# Substitutions in a nanobody against a DUF3303 domain-containing protein

The target is a DUF3303 domain-containing protein from Candidatus Thorarchaeota.

Target sequence, possibly a single domain: MKYLIEWEMKPKYRKESIKAIENFKQPKEIKTVFAAHFCVASSRGVAVVEVDDVKFIHKALSPMLGFVNFKVTPVLPLFDE

Starting nanobody, numbered sequentially rather than by an antibody scheme: QVQLQESGGGTVQPGGSLKLSCSAAPESGFYVGYMGWFRQAPGQEREFVAGIYLDDDETYYADSVKGRFTISRDNAMNAVYLQMNSVKAEDTAVYYCAANALYYRGGSYILSAYWGQGTQVTVSS

Predicted complex (target, then binder):
């Protein structure tokens, strides 16, 4: 299943958030579909990944959850598989 | 919601030991997969100390505490512990327990952290 990952850095923890994002190591259970990008002039970001279980996303992002809020939405192709 | 209660804070001499505890009470529908400890000294930003994954007990530590602090857990009590050994003056802080939860709302999974109220650790002669 493909998932849209949206995040927002918590205002109080901007420095910690950036450090956590820079140190992120993606586990092999997670396949990148669209690489992580910052939304320009904001504290938000977006990526698309593919995993068999959303709990792998929770596990991978857990070191950042003290500093960053994440929303993970299952997505399907609009036209092609 | 995930309710958290810390305990075990207090005063300890340099080089001494202290054990912190945190119990978690997640509401129905919340999956808690990771718990950890953060700390904040006066005038400082809140910093990561240690974390543990609840599915496989994998642990992580800040460089400043590696080899001195140990995080562990007890499945039967929904509790995590921070064993603090060889404490230093710079370990003086309020220690916060955190639980990272996944829950489903409105077609999406929300990943967020929940915090305890904190417990004071003071390292003094």
């Amino acid at each position: 299943m493909k998932y849209l990952i949206e995040w927002e850095m918590k205002p109080k923890y901007r420095k910690e958030s950036i450090k956590a994002i820079e140190n992120f190591k993606q586990p092999k259970e997670i396949k990148t579909v669209f690489a992580a990008h910052f939304c320009v002039a904001s504290s938000r970001g977006v990526a698309v990944v593919e995993v068999d279980d959303v709990k792998f996303i929770h596990k991978a992002l857990s070191p950042m959850l003290g500093f960053v809020n994440f929303k993970v939405t299952p997505v399907l192709p609009l036209f092609d598989e | 919601q995930v309710q958290l209660q810390e305990s075990g804070g207090g005063t300890v001499q340099p080089g001494g030991s202290l054990k912190l505890s945190c119990s978690a009470a997640p509401e129905s529908g919340f999956y808690v997969g990771y718990m950890g400890w953060f700390r904040q000294a006066p005038g400082q930003e809140r910093e990561f100390v240690a974390g543990i994954y609840l599915d496989d007990d994998e642990t992580y530590y800040a460089d400043s505490v590696k080899g001195r602090f140990t995080i562990s857990r007890d499945n039967a009590m929904n509790a995590v512990y921070l064993q603090m050994n060889s404490v230093k003056a710079e370990d003086t802080a309020v220690y916060y327990c955190a639980a990272n939860a996944l829950y489903y709302r409105g077609g999406s999974y929300i990943l967020s952290a929940y915090w305890g109220q904190g417990t004071q650790v003071t390292v003094s002669s």

However plausible they look, the structures and binding effects described here are predictions, not measurements.

## Y53K

Binder Y53, in CDR2, rests against target K59 and S62 and hydrogen-bonds to the K59 backbone. Is Y53K predicted to be a better, worse or equivalent binder compared with its parent, the best design so far?

Result: A worse binder, so the starting design remains the parent. The mutant cannot be placed reliably on the target. Lysine removes the aromatic ring and may be repelled by target K59.

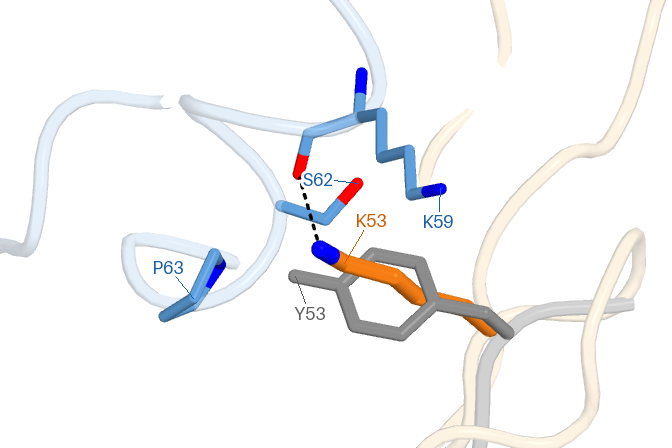
Y53K near target K59, S62 and P63, with the old side chain gray, the new one orange and target residues blue. Dashes in these pictures mark polar contacts in a single prediction; some don't hold up in repeat predictions, and the text doesn't count them.

## Y109F

Binder Y109, in CDR3, touches target Y3, V54 and V72 and pairs its backbone with V72. Does Y109F make the binder less sticky in the prediction?

Result: Yes, less sticky, and the parent stays. Only a hydroxyl is removed, which suggests that this group matters, but without a dependable model of the mutant its role is unexplained.

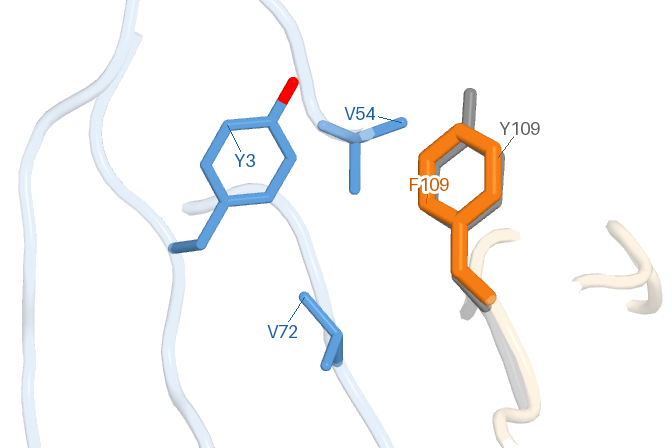
Y109F beside target Y3, V54 and V72.

## Y53P, D56T and A113K

Binder Y53 contacts target K59 and S62, D56 forms a salt bridge with K59, and A113 touches target L65. Are Y53P, D56T and A113K expected to let the binder engage more strongly?

Result: No, less strongly, and none is kept. The binding geometry is uncertain. Losing both a ring and a negative charge near target K59 could hurt, though the three effects cannot be separated.

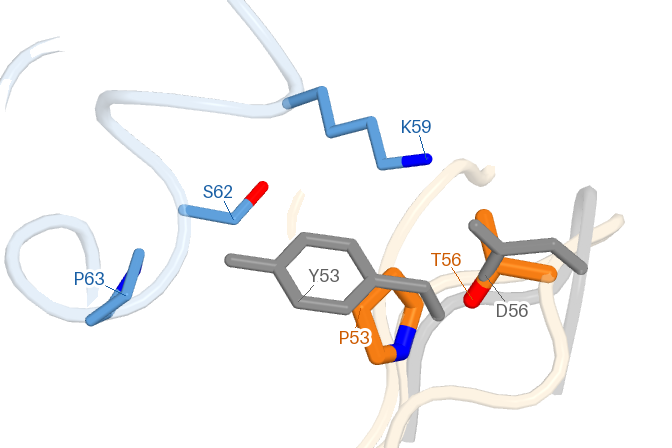
Y53P and D56T, overlaid on the parent's pose, near target K59, S62 and P63.

## A113G

The methyl group of binder A113, late in CDR3, lies near target L65. Is A113G favourable or unfavourable for predicted binding?

Result: Favourable, and this mutant becomes the parent. The G113 backbone hydrogen-bonds to target K10 and to the L65 backbone. Glycine's small size and flexibility probably let the main chain settle closer. In the binder framework, E45 now touches target K15, while R46 and W115 gain hydrogen bonds to target Y13 and the G66 backbone, respectively. Some packing is lost, between binder D55 and target K59 and between binder L111 and target L61 and F70.

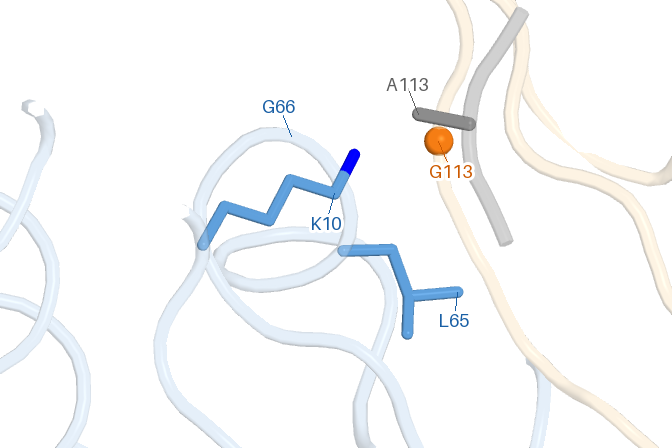
A113G beside target K10, L65 and G66.

## Y34R, L111I and S112Q

Binder Y34, in CDR1, touches target S62. In CDR3, L111 nestles among target I57, H58, L65 and V72, and S112 hydrogen-bonds to target K10 and N69. Do Y34R, L111I and S112Q leave modelled binding better or worse than the parent's?

Result: Worse, so the parent stands. R34 adds a hydrogen bond to the target S62 backbone, but I111 loses target I57, and Q112 gives up serine's hydrogen bonds and only grazes target L65 and N69. Binder L102 also loses target V54. These losses plausibly outweigh the gain.

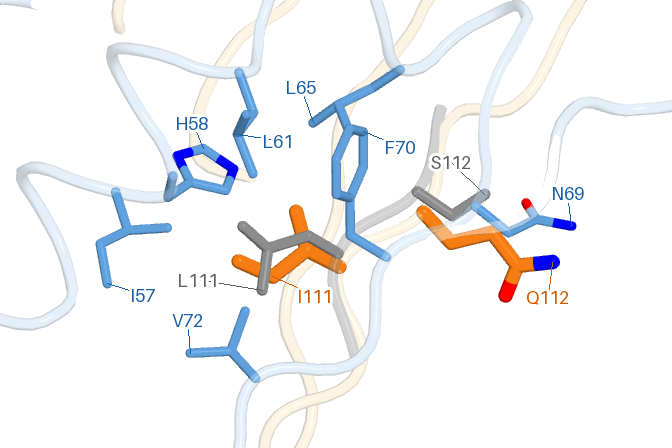
L111I and S112Q among target I57, H58, L65, N69 and V72.

## Y53R, N100D and L111I

Binder Y53 lies against target K59 and S62, and L111 occupies the largely hydrophobic patch around target I57 and V72. Binder N100, in CDR3, touches target L65 and hydrogen-bonds to H58 and the S62 backbone. Do Y53R, N100D and L111I give a better, worse or equivalent predicted binder?

Result: A far worse binder, which is dropped. No trustworthy arrangement of the complex emerges. Either new charge, or isoleucine's different shape, could contribute.

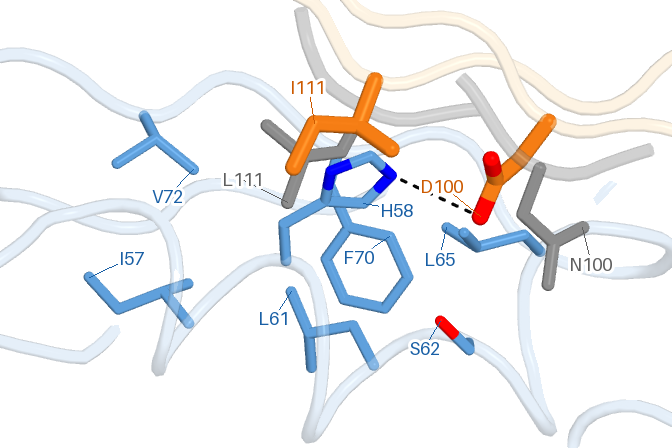
L111I and N100D near target I57, H58, S62, L65 and V72.

## N100D

Binder N100 bonds to target H58 through its backbone and to the target S62 backbone through its side chain. With N100D alone, is the binder expected to become less sticky?

Result: Yes, far less sticky, and asparagine stays. The mutant's contacts are uncertain, but chemistry suggests a reason. Asparagine can donate a hydrogen bond to a backbone carbonyl, whereas charged aspartate cannot and is costly to bury beside target L65.

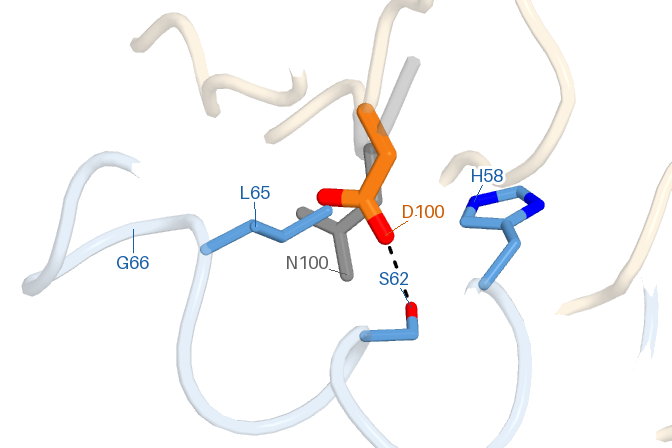
N100D beside target H58, S62, L65 and G66.

## Y34F, G107S and L111G

Binder Y34 meets target S62, G107 in CDR3 skims target T73 and P74, and L111 contacts target I57, H58, L65 and V72. Will Y34F, G107S and L111G strengthen engagement in the model?

Result: No, they weaken it greatly and are discarded. The mutant has no reliable placement. Removing leucine's side chain from a hydrophobic patch is a likely cause, although this mutant does not isolate it.

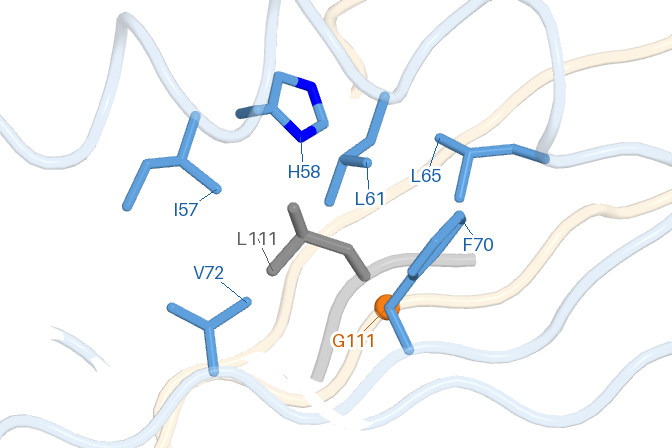
L111G among target I57, H58, L61, L65, F70 and V72.

## L102E, S112A and G113A

In CDR3, binder L102 touches target V54 and H58, S112 hydrogen-bonds to target K10 and N69, and the G113 backbone bonds to target K10 and L65. Are L102E, S112A and G113A together predicted to be favourable or unfavourable?

Result: Unfavourable, so the parent is unchanged. The new contacts cannot be read with confidence. The mutant undoes the helpful A113G, removes a bonding hydroxyl and replaces a hydrophobic contact with a charge, any of which might cost binding.

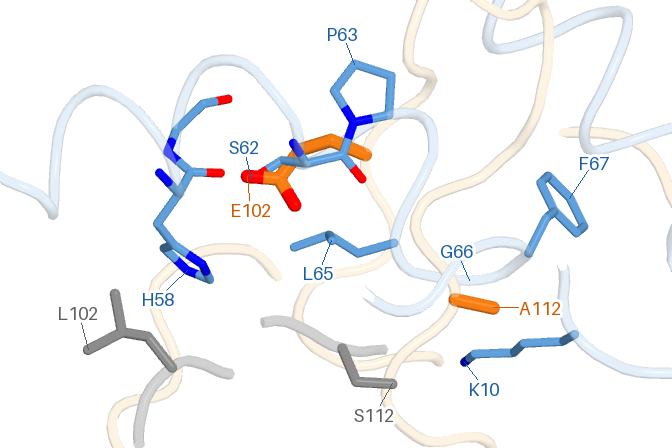
L102E and S112A, overlaid on the parent's pose, with target residues including K10, H58, S62 and L65.

## Y53R

The ring of binder Y53 leans on target K59 and S62. Does Y53R alone leave predicted binding better or worse?

Result: Far worse, and tyrosine is retained. How the mutant would sit is unclear. As with lysine here, losing the ring and bringing a positive charge toward target K59 probably makes a poor match.

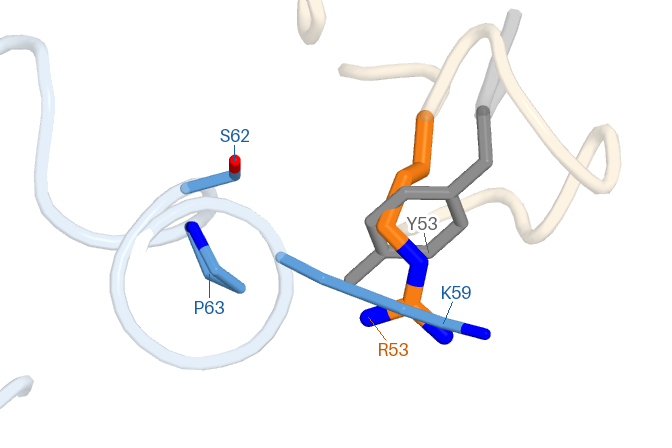
Y53R near target K59, S62 and P63.

## S112T

Binder S112 hydrogen-bonds to target K10 and N69. Is S112T computed to be a better, worse or equivalent binder?

Result: A better binder, and S112T joins A113G in the parent. T112 bonds to the same partners, so the contacts do not explain the gain. Threonine's extra methyl may help hold the hydroxyl and backbone in a suitable conformation.

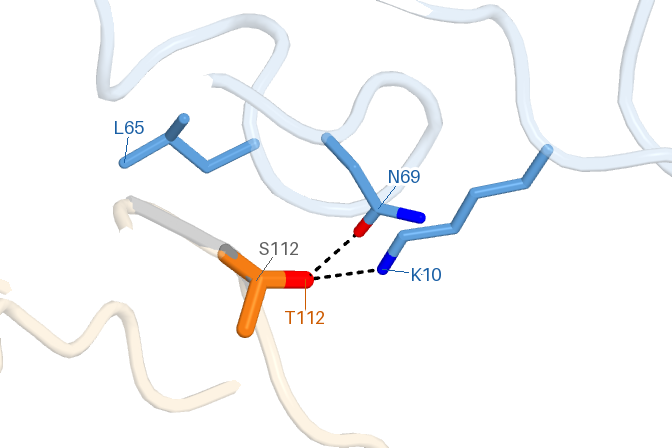
S112T beside target K10, L65 and N69.

## N100D with T112 in place

In this parent, binder N100 still touches target L65 and bonds to H58 and the S62 backbone. Does N100D make this version less sticky in the prediction?

Result: Yes, far less sticky, and it is not kept. D100 hydrogen-bonds to target H58 and S62 and still touches L65, but the bond to the S62 backbone is gone. Binder E58 replaces D55 in a salt bridge to target K59, binder Y31 and L102 lose contacts, and binder R46 nears the like-charged target K12. The new bonds apparently cannot make up for the neutral amide.

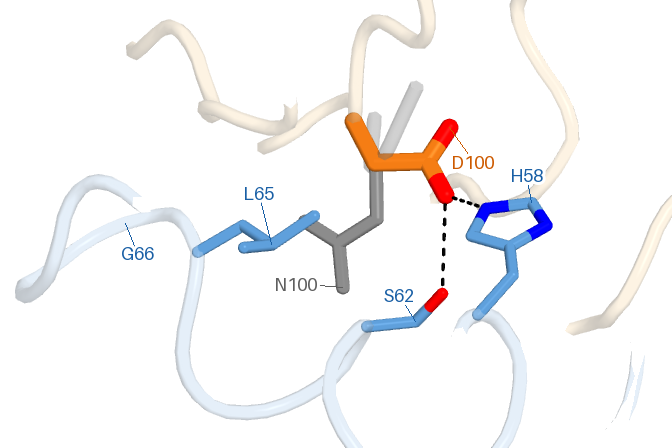
N100D with target H58, S62, L65 and G66.

## Y31D, Y34W and L111M

In CDR1, binder Y31 touches target K55 and Y34 touches target S62. Binder L111 sits against target I57, H58, L65 and V72 and pairs its backbone with F70. Are Y31D, Y34W and L111M expected to let the binder engage more strongly?

Result: Yes, more strongly, and all three pass into the parent. W34 and M111 keep their predecessors' contacts, while D31 only brushes target K55 and H58. The backbone hydrogen bond to target H58 shifts from binder N100 to A101, and binder L102 loses target V54. A broader ring, a more adaptable methionine or an acid near target K55 could each help, but none can be credited alone.

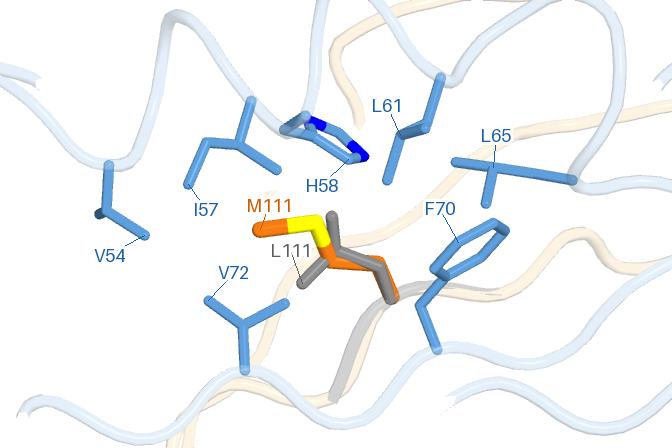
L111M among target I57, H58, L65, F70 and V72.

## S108R

Binder S108, in CDR3, lies against target K71 and T73 and hydrogen-bonds to T73. Is S108R favourable or unfavourable for modelled binding?

Result: Unfavourable, so serine stays. R108 still touches both residues, but loses the hydrogen bond and puts its positive charge close to target K71. A small hydroxyl side chain seems to suit this stretch of strand better.

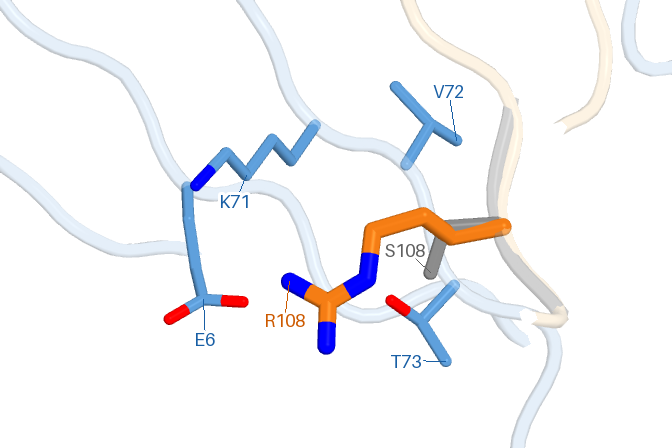
S108R near target E6, K71, V72 and T73.

## W34I, N100D and T112E

Binder W34 touches target S62, N100 bonds to that residue's backbone and contacts target L65, and T112 bonds to target K10 and N69. Do W34I, N100D and T112E leave predicted binding better or worse than the parent's?

Result: Far worse, and all are dropped. I34 touches target H58 and S62, D100 bonds to H58 instead of the S62 backbone, and E112 loses threonine's hydrogen bonds, scarcely reaching target N69. Binder D55 also loses its salt bridge and A101 its hydrogen bond. Given its effect alone in earlier parents, N100D probably contributes, but the others may too.

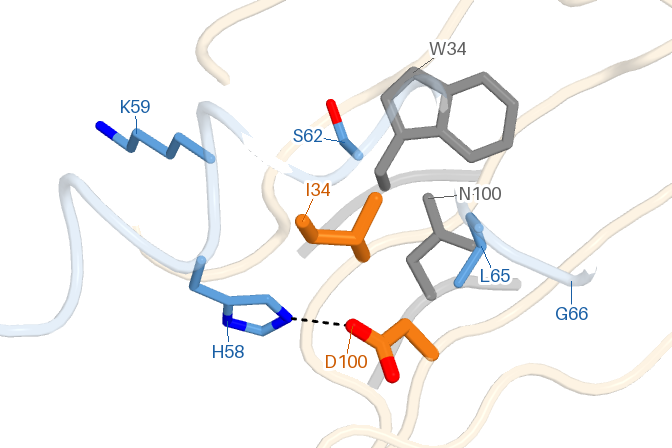
N100D and W34I near target H58, K59, S62, L65 and G66.

## M111V

Binder M111 reaches target I57, H58, L65 and V72 while its backbone pairs with F70. Is M111V expected to give a better, worse or equivalent binder?

Result: A far worse binder, so methionine remains. The complex cannot be modelled with confidence. Valine is short and branches next to the backbone, so it probably cannot span the space between the target's helix and strand.

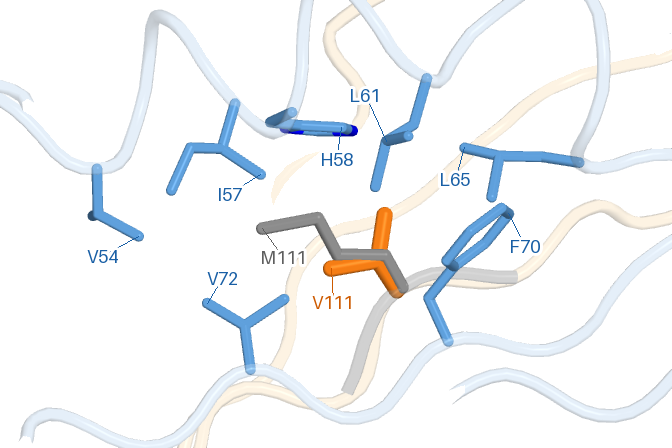
M111V among target I57, H58, L65, F70 and V72.

## Y109S

Binder Y109 now rests on target V54 and pairs its backbone with V72. Does Y109S lower the binder's predicted stickiness?

Result: Yes, greatly, and the parent stands. S109 keeps the backbone pairing and hydrogen-bonds to target H58, but no longer reaches V54. Binder E58 and M111 gain contacts, while Y53, D55 and A101 lose some. The new polar bond seems a poor exchange for the large aromatic side chain.

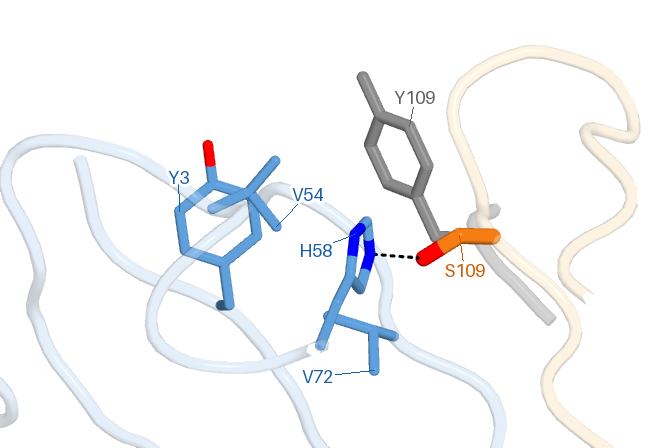
Y109S beside target Y3, V54, H58 and V72.

## Y53E, Y109F and G113Y

Binder Y53 touches target K59 and S62, Y109 contacts target V54 and V72, and the G113 backbone bonds to target K10 and L65. Will Y53E, Y109F and G113Y let the modelled binder engage more strongly?

Result: No, far less strongly, and none is carried forward. The mutant's position is unresolved. Y109F is unfavourable alone in the starting design, and a bulky residue at 113 may obstruct the close backbone approach. Any attraction between binder E53 and target K59 appears insufficient to compensate.

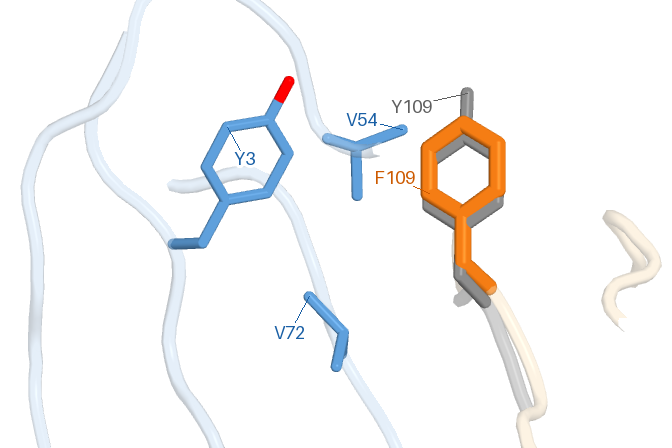
Y109F near target Y3, V54 and V72.

## D55Q, A101P and G107L

Binder D55 forms a salt bridge with target K59, the A101 backbone hydrogen-bonds to target H58, and G107 lightly touches target T73 and P74. Are D55Q, A101P and G107L favourable or unfavourable for predicted binding?

Result: Strongly unfavourable, and the parent is kept. With no dependable structure, the cause remains open. Glutamine removes a charge, proline lacks a backbone hydrogen to donate, and leucine may strain a loop that relies on glycine's flexibility.

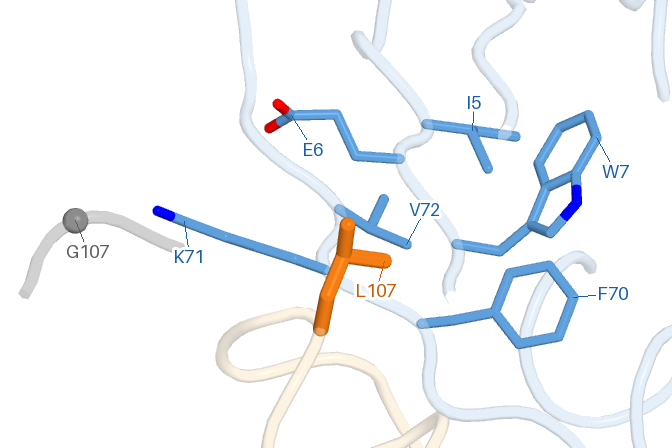
G107L, overlaid on the parent's pose, near target I5, E6, W7, F70, K71 and V72.

## The final design and what this target wants

The best design carries Y31D, Y34W, L111M, S112T and A113G. It is predicted to bind far better than the starting nanobody, and its interface is modelled with confidence.

Final sequence: QVQLQESGGGTVQPGGSLKLSCSAAPESGFDVGWMGWFRQAPGQEREFVAGIYLDDDETYYADSVKGRFTISRDNAMNAVYLQMNSVKAEDTAVYYCAANALYYRGGSYIMTGYWGQGTQVTVSS

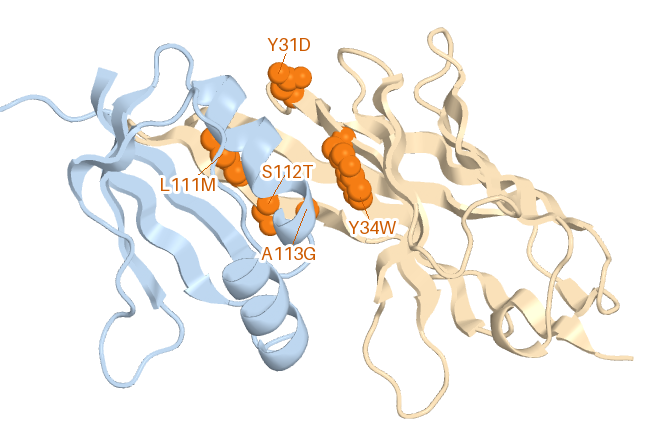
The final complex, with the target pale blue, the binder pale orange and side chains that differ from the start shown as orange spheres.

The predictions favour a CDR3 that runs along the target's strand, pairing the backbones of binder 109 and 111 with target V72 and F70. Position 109 does best with tyrosine, ahead of phenylalanine or serine. Position 111 suits methionine or leucine, hydrophobic residues that reach target I57, H58, L65 and V72, while valine fares much worse.

Nearby, the predictions favour small side chains and well-placed hydrogen bonds: serine at binder 108 for target T73, threonine at 112 for target K10 and N69, and glycine at 113 for a close approach to target K10 and L65. Binder 100 prefers neutral asparagine, which bonds to the target S62 backbone.

Along the target's helix, the favoured design sets aromatic residues at binder 34 and 53 against target S62, and binder D55 and D56 beside target K59. D31, W34 and M111 are supported only as a group. The changes predicted to be worth avoiding are positive charge at binder 53 or 108, near the target's lysines, aspartate at 100, and smaller side chains at 109 or 111.